# Shaping a minibinder for a Thermincola methyltransferase

The target is a type 12 methyltransferase from Thermincola, possibly just one domain of the full protein.

Target sequence: MQEKQSKYTGKIREMPQVANNIIKVAPLMAKMGCSRILDFGAGTFRNTRYLQRLGYSVIAVEKTPVIEKFARFKPGENQIISVISPAVIETWPGAFDAVVCTFVMNLLDDATNSRLVSIFQDILKRDGLVFVEVKEMRTARTSNGMTLTALDRLFLNRGFFRLADFRGRYSIGALYRRI

The binding site combines a helix, a stretch of strand and nearby loops. It is approached by a 64-residue minibinder, through the binder's first and third helices.

Starting binder sequence: MVWDIIEKVLEEHDKKDNPDDPKVLKETIKKLEDILKNYKMSDEDRQFVKNFIAVLKFKLLMAQ

Structure prediction before any mutation:
């Protein structure tokens, strides 16, 4: 029995929003000589596939149920997705030129995010980059939103410097450099 | 307590029409330097404010 698909047909499940800031960051990563990228909390692997298409060497990190649900071949896809669990990357100091972490940190509590930033610091080379994008906190009622100040509070005292910030329609992005 | 004052300055800066405008950057740097001078705060908050000022000064340098 085949499940009926919704009226939304022919379209990849999520179009990149015009304000999907990974599109703006990818050229900056290339200019800065990045090649080995970690996509932390890859979700549907949209950013992984995008970056691989641009020629980056990408490792995706996700929880096992997410990997099992979304890490499938697509027709015509030429790239290989390498996916690992979060625990594995903690054993890889200095392994990556950049980390991409989109729509993850706004779902986690402060203690977990602080640990995550420490992991990013450990696994990045010196001068390595972290791109973070989160749902924007527009009002006190915004569920799971964050502010740029909240991101800076996580990163600026933990060995990172903010090189750039980006505004999406309903998101905030920031690019940090490991010192 | 002083964190509320710091956070207000940062949020006001972030909400400016053009936060990267040199005049706006200089105004925010001045406010944060005054807070460092006039308020007692934890080592963590002091280091944060110094680090944020460094980001603003970098933006100011790149704008000139």

On the target, the helix supplies Leu148, Thr149, Asp152, Arg153 and Leu156, while the strand supplies Phe161, Arg162, Leu163, Asp165 and Arg167. Thr147 and Asn157 lie in loops. Every structure and outcome here is computed rather than measured, with each effect judged by comparing predicted interfaces. Each mutant is made from the best design so far and compared with it.

## 1. L10Q

What happens when L10Q puts a polar amide into the binder's first helix? The mutation is predicted to be severely damaging. Leu10 rests against the target's Thr149, whereas the mutant finds no dependable placement on the target. Thr149 offers a methyl group as well as a hydroxyl, and the contact probably relies on a nonpolar partner. Leucine stays.

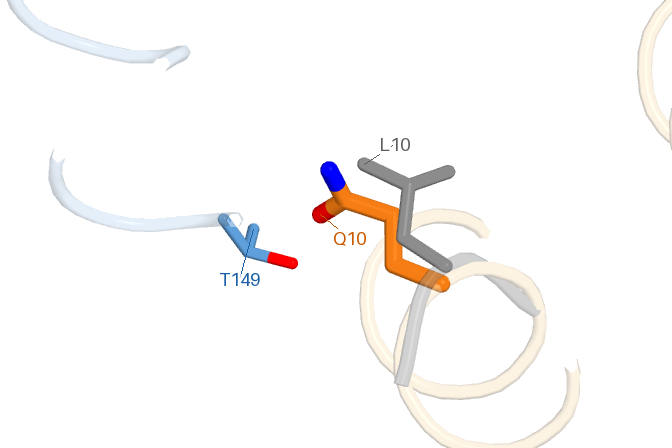
L10Q beside the target's Thr149, with the mutant laid onto the earlier pose, the old side chain gray, the new one orange and the target blue. Each close-up shows one of several predicted models, with close polar atoms joined by dashes; the text goes by what most predictions agree on, which may be fewer bonds.

## 2. F58Y

How does the third helix take to the added hydroxyl of F58Y? This mutant comes out ahead in the prediction and becomes the best design so far. Phe58 lies against the target's Phe161, and Tyr58 does the same. No new hydrogen bond appears, so the contacts leave the gain unexplained, though tyrosine's slightly longer reach and polar tip may suit this spot.

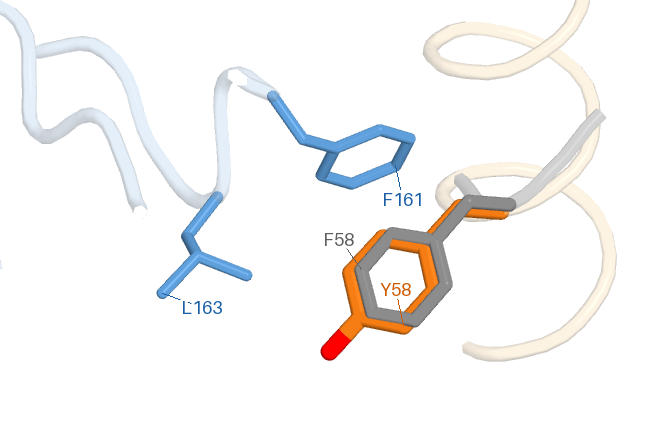
F58Y with the target's Phe161 and Leu163.

## 3. E44L

Can E44L exchange an acid in the third helix for a hydrophobic residue? The mutant scores far below the best design so far and is dropped. Glu44 hydrogen-bonds to the target's Asn157 through its own backbone, and with leucine the model cannot settle on a binding arrangement. Since leucine has the same backbone groups, that bond alone does not account for the loss. Glutamate's charge or its preference for water may matter.

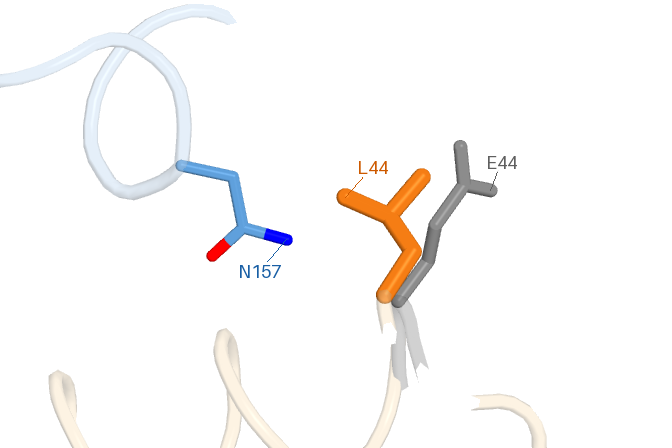
E44L near the target's Asn157, with the mutant laid onto the earlier pose.

## 4. V55Q

What does the longer, polar side chain of V55Q do in the third helix? It is predicted to be very damaging, so valine is kept. Val55 nestles against the target's Phe161 and Arg162. Gln55 instead touches Leu156 and Phe161 and hydrogen-bonds to the backbone of Arg162.

The rest of the interface shifts too. The binder's Leu10 leaves Thr149, and its Glu44 trades the bond to Asn157 for a salt bridge with Arg153. Its Asp14 switches from Arg167 to Arg162 and comes close to the like-charged Asp152. The new hydrogen bond seems to come at the cost of the overall fit.

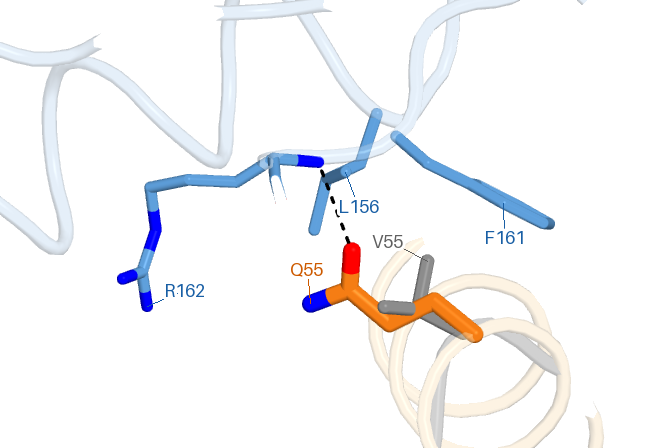
V55Q with the target's Leu156, Phe161 and Arg162, the old binder laid onto the new pose.

## 5. W3E and F48N

What if W3E and F48N replace aromatic residues in both helices with polar ones? The pair falls far behind in the prediction and is discarded. The binder's Trp3 covers the target's Thr149 and Arg153. Its Phe48 spans Asp152, Arg153 and Leu156, with a backbone hydrogen bond to Asn157. The mutant has no reliable docked position. Losing broad rings that lie across the target helix is a plausible cause, but the two mutations cannot be judged separately here.

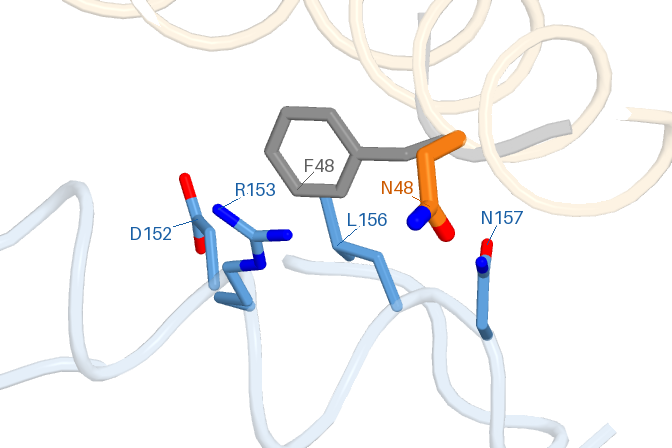
F48N with the target's Asp152, Arg153, Leu156 and Asn157, the mutant laid onto the earlier pose.

## 6. D14R and F52Y

How does a charge reversal in the first helix, D14R, fare alongside F52Y in the third? Together they score far below the best design so far, and neither is kept. Asp14 holds the target's Arg167 by a salt bridge and a backbone hydrogen bond, whereas Arg14 lies against Leu148. Phe52 sits on the target's Leu156, but Tyr52 only grazes Asp152, Leu156 and Arg162. A positive charge near the target's arginines could be responsible, as could the looser fit at 52.

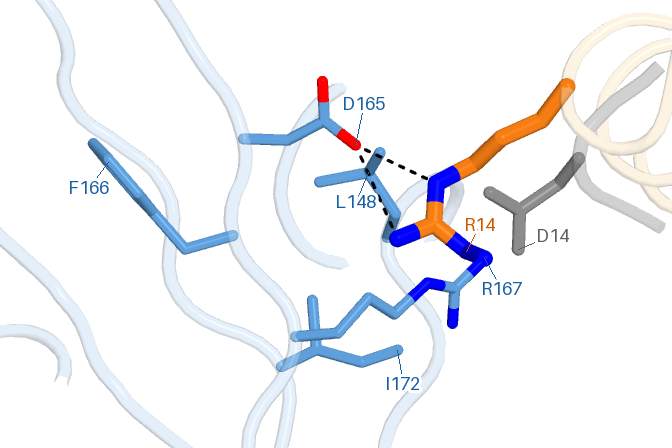
D14R with the target's Leu148, Asp165, Phe166, Arg167 and Ile172.

## 7. D14Y

What does an uncharged ring do at the same first-helix position, as in D14Y? This mutation is predicted to be advantageous and joins Tyr58 in the best design so far. Asp14's bonds to the target's Arg167 disappear, while Tyr14 leans on Leu148 and hydrogen-bonds to Arg162. Tyrosine appears to suit this mixed surface by offering a ring to the leucine and a polar group to the arginine. The salt bridge is therefore replaceable in the model.

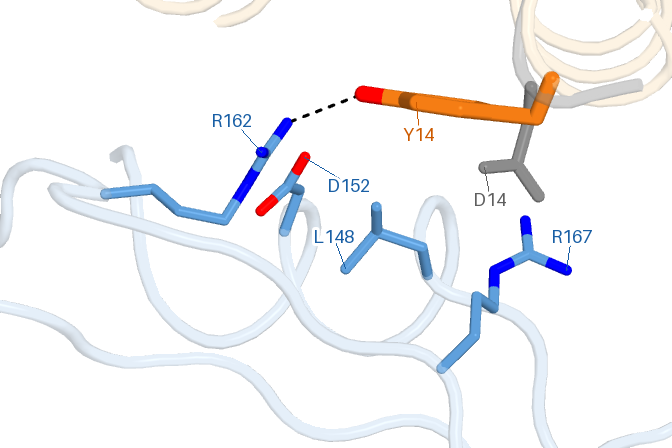
D14Y with the target's Leu148, Asp152, Arg162 and Arg167.

## 8. Y14E and V55Q

What follows when Y14E returns an acid to the first helix and V55Q accompanies it? The combination is predicted to be strongly damaging and is set aside. Glu14 still touches the target's Leu148, but exchanges the bond to Arg162 for hydrogen bonds to Thr149's side chain and backbone, close to the negative Asp152. Gln55 again moves from valine's contacts with Phe161 and Arg162 to Leu156, Phe161 and the Arg162 backbone.

Elsewhere, the binder's Asp45 gains a salt bridge to Arg153, and its Lys59 loses the one to Asp165. V55Q already fared badly alone, so the cost of Glu14 remains uncertain.

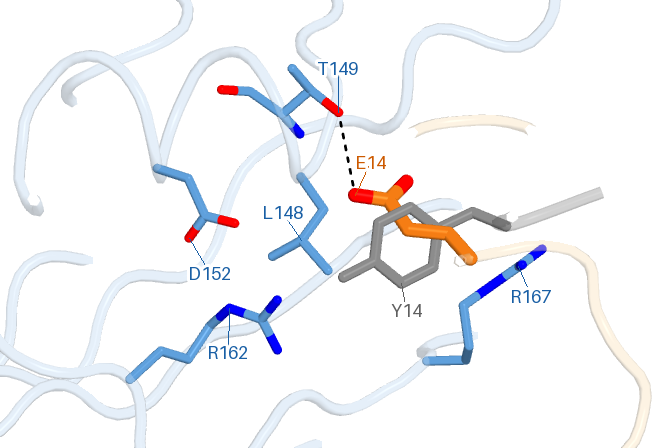
Y14E with the target's Leu148, Thr149, Asp152, Arg162 and Arg167.

## 9. Y58L

Can leucine stand in for the third-helix tyrosine in Y58L? The mutant comes out far behind in the prediction, and tyrosine remains. Tyr58 rests on the target's Phe161, but with Leu58 no trustworthy complex emerges. Being hydrophobic is apparently not enough here, perhaps because a shorter, branched side chain meets the target's ring poorly.

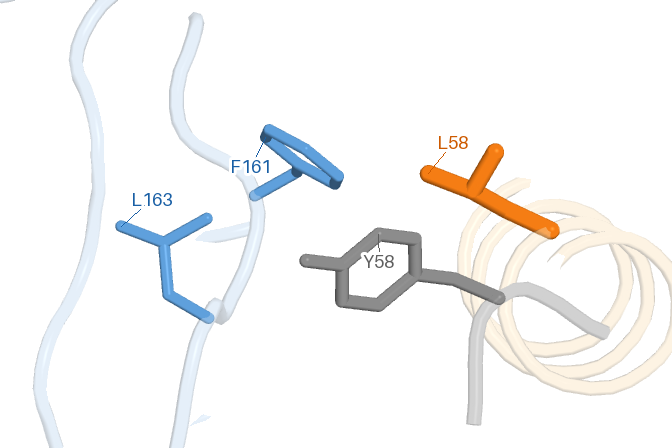
Y58L with the target's Phe161 and Leu163.

## 10. N51S

What does a smaller polar residue bring to the third helix in N51S? The mutant scores below the best design so far and is not retained. Asn51 touches the target's Leu156 and hydrogen-bonds to its backbone and to Asn157. Ser51 keeps the touch but loses the hydrogen bonds. Its hydroxyl probably cannot reach the partners that asparagine's amide does.

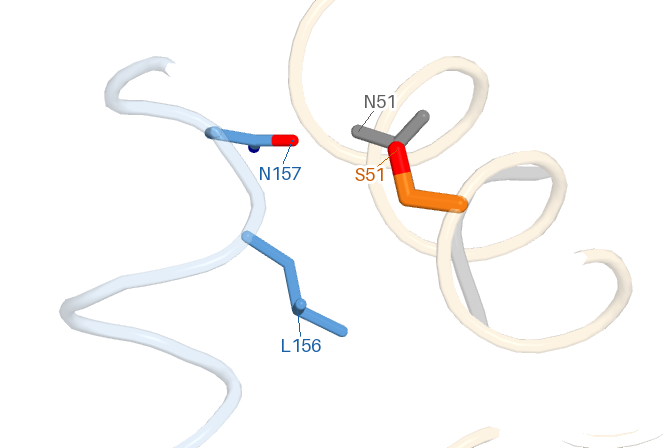
N51S with the target's Leu156 and Asn157.

## 11. L10I and A54P

How does L10I in the first helix combine with A54P in the third? The pair is predicted to be advantageous, and both mutations enter the best design so far. Ile10 sits against the target's Thr149 just as Leu10 does, keeping that contact nonpolar. Pro54, like Ala54, only brushes Phe161. These unchanged contacts do not explain the improvement, and neither mutation can be credited alone. Proline usually strains a helix, so this result is no general recommendation for it.

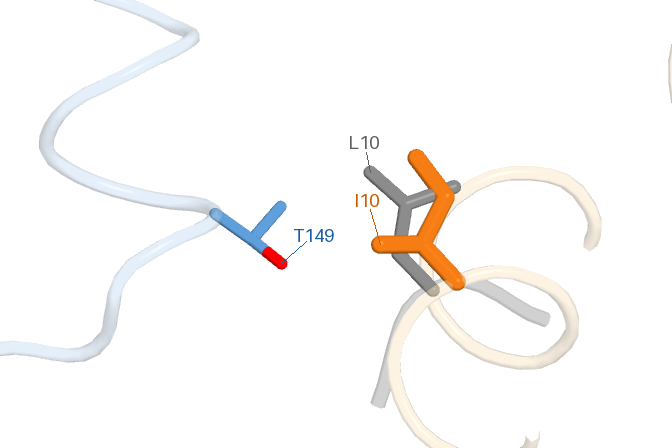
L10I with the target's Thr149.

## 12. N51Q

What happens when N51Q keeps the amide but lengthens the side chain by one carbon? The mutant comes out behind in the prediction, so asparagine stays. Gln51 still contacts the target's Leu156, but the hydrogen bonds to that residue's backbone and to Asn157 are gone. Taken with serine, this suggests that the position needs its polar group at just the distance asparagine provides.

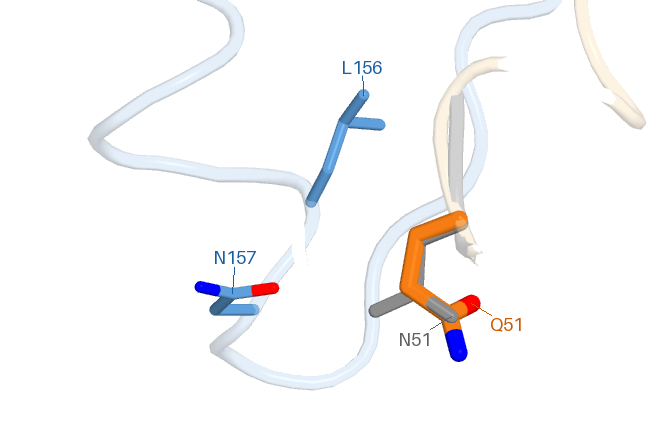
N51Q with the target's Leu156 and Asn157.

## 13. F48M

Can the flexible methionine of F48M do the work of a ring in the third helix? The mutation is predicted to be severely damaging and is rejected. Phe48 lies across the target's Asp152, Arg153 and Leu156 and bonds to Asn157 through its backbone, whereas the mutant's placement is unresolved. Methionine is also hydrophobic, so the ring's broad, rigid shape probably matters. That would fit the earlier mutant containing F48N as well.

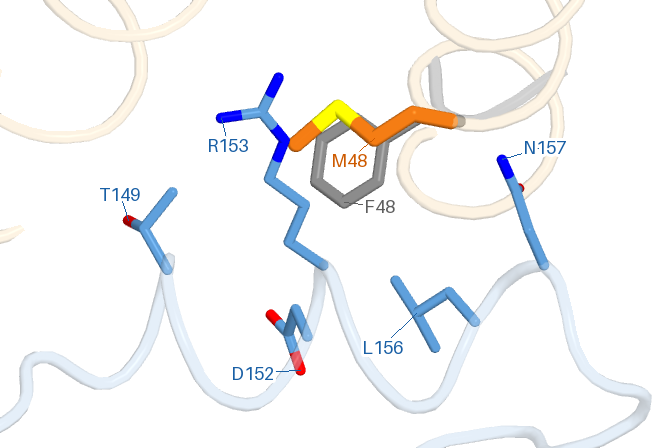
F48M with the target's Thr149, Asp152, Arg153, Leu156 and Asn157, the mutant laid onto the earlier pose.

## 14. V55A

What comes of trimming the third-helix valine to a methyl group with V55A? The mutant scores far below the best design so far, and valine is retained. With its contact to the target's Phe161 and Arg162 pared back, the binder finds no convincing position. Alanine likely leaves a gap where glutamine is too long and polar, pointing to a need for a compact hydrophobic residue that fills the space.

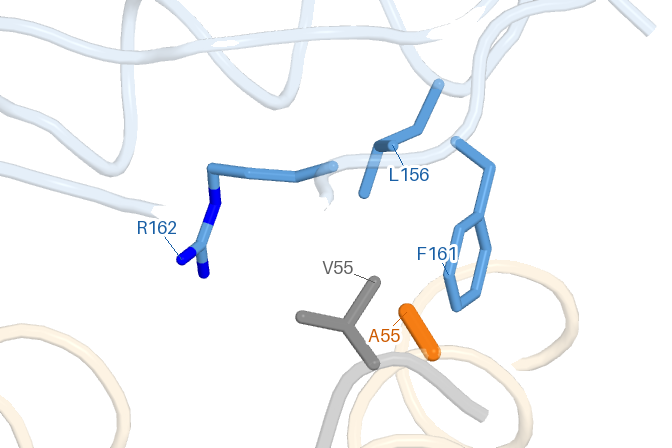
V55A with the target's Leu156, Phe161 and Arg162.

## 15. Y58K

How does a long, charged side chain fare at position 58 with Y58K? It is predicted to be tolerated, coming out about level, so the best design so far keeps tyrosine. Lys58 lies against the target's Phe161 as Tyr58 does. Lysine's hydrocarbon stem can pack on a ring while its charged end stays in water. An aromatic residue is thus not essential, and reach may be what tyrosine and lysine have that leucine lacks.

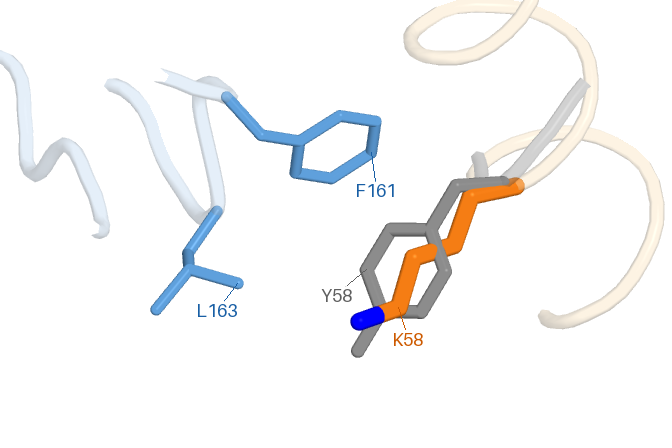
Y58K with the target's Phe161 and Leu163.

## 16. F52K

What does lysine do in place of another third-helix ring, in F52K? This mutant falls far behind in the prediction and is not carried forward. Phe52 presses against the target's Asp152 and Leu156, but the mutant yields no dependable binding geometry. Although lysine could in principle pair with Asp152, the spot seems to favor a wholly nonpolar ring, which is also consistent with the loose contact made by tyrosine.

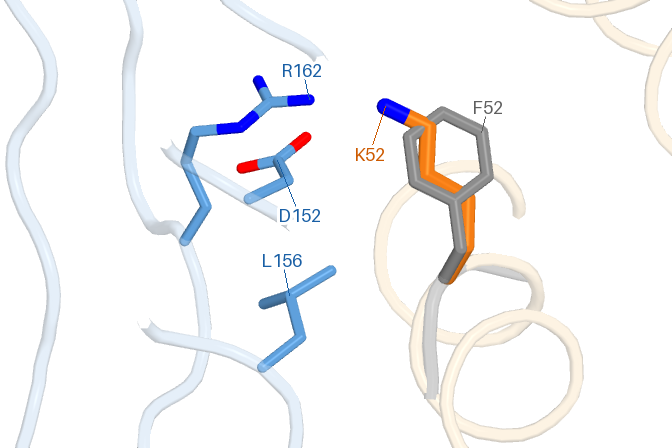
F52K with the target's Asp152, Leu156 and Arg162, the mutant laid onto the earlier pose.

## 17. K59A

What is the effect of removing a positive charge from the third helix with K59A? The mutation is predicted to be damaging, and lysine stays. Lys59 forms a salt bridge with the target's Asp165 while sitting near the like-charged Arg162. Ala59 makes no lasting contact with the target. The attraction to Asp165 seems to outweigh any repulsion from Arg162.

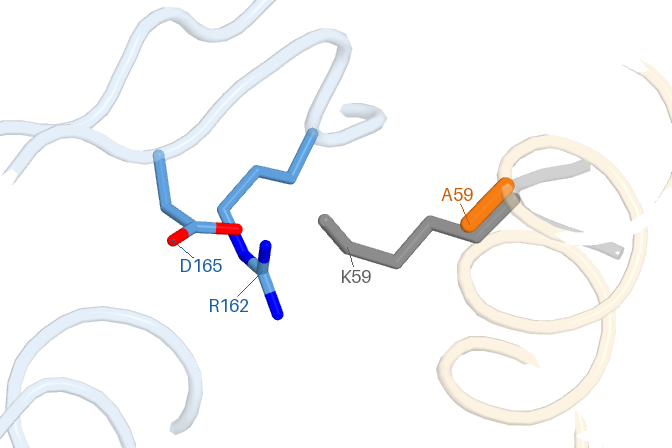
K59A with the target's Arg162 and Asp165.

## The resulting design

The best design overall is the mutant from section 11, carrying L10I, D14Y, A54P and F58Y. It scores far above the starting binder, and its interface is predicted with confidence. In that model, the binder's Glu11 also hydrogen-bonds to the target's Thr149, and its Gln47 rests against Asn157.

Final binder sequence: MVWDIIEKVIEEHYKKDNPDDPKVLKETIKKLEDILKNYKMSDEDRQFVKNFIPVLKYKLLMAQ

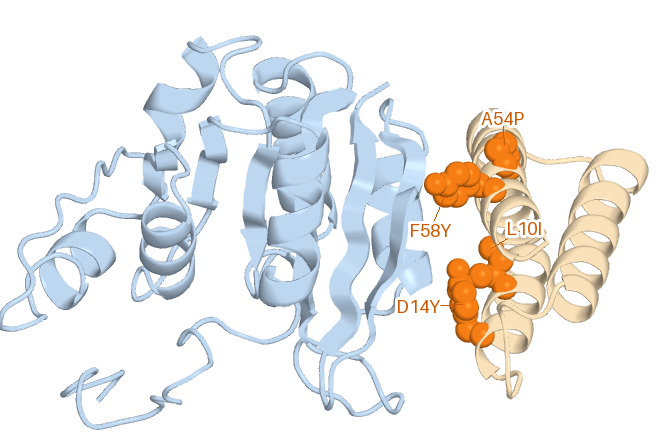
The whole final complex, with the target pale blue, the binder pale orange and the side chains that differ from the start as orange spheres.

## What this target wants from a binder

The predictions favor a closely fitted hydrophobic center on the binder's third helix. Phe48 and Phe52 cover the target helix around Asp152 and Leu156, while the compact Val55 meets Phe161 and Arg162. Position 58 does well with a long side chain against Phe161, either tyrosine or lysine.

On the first helix, they favor leucine or isoleucine at 10 against the target's Thr149, and tyrosine at 14 between Leu148 and Arg162. Trp3 covers Thr149 and Arg153, though its contribution is never tested alone. The preferred polar residues are Asn51, sized to bond with the target's Leu156 backbone and Asn157, Lys59 opposite Asp165, and Glu44 beside Asn157.

The predictions argue against glutamine at binder position 10, leucine at 44 or 58, and giving up the ring at 48 or 52. They also disfavor shortening or lengthening the side chains at 51 and 55, and removing the lysine at 59. Above all, they favor preserving the central fit over adding a hydrogen bond that disturbs it.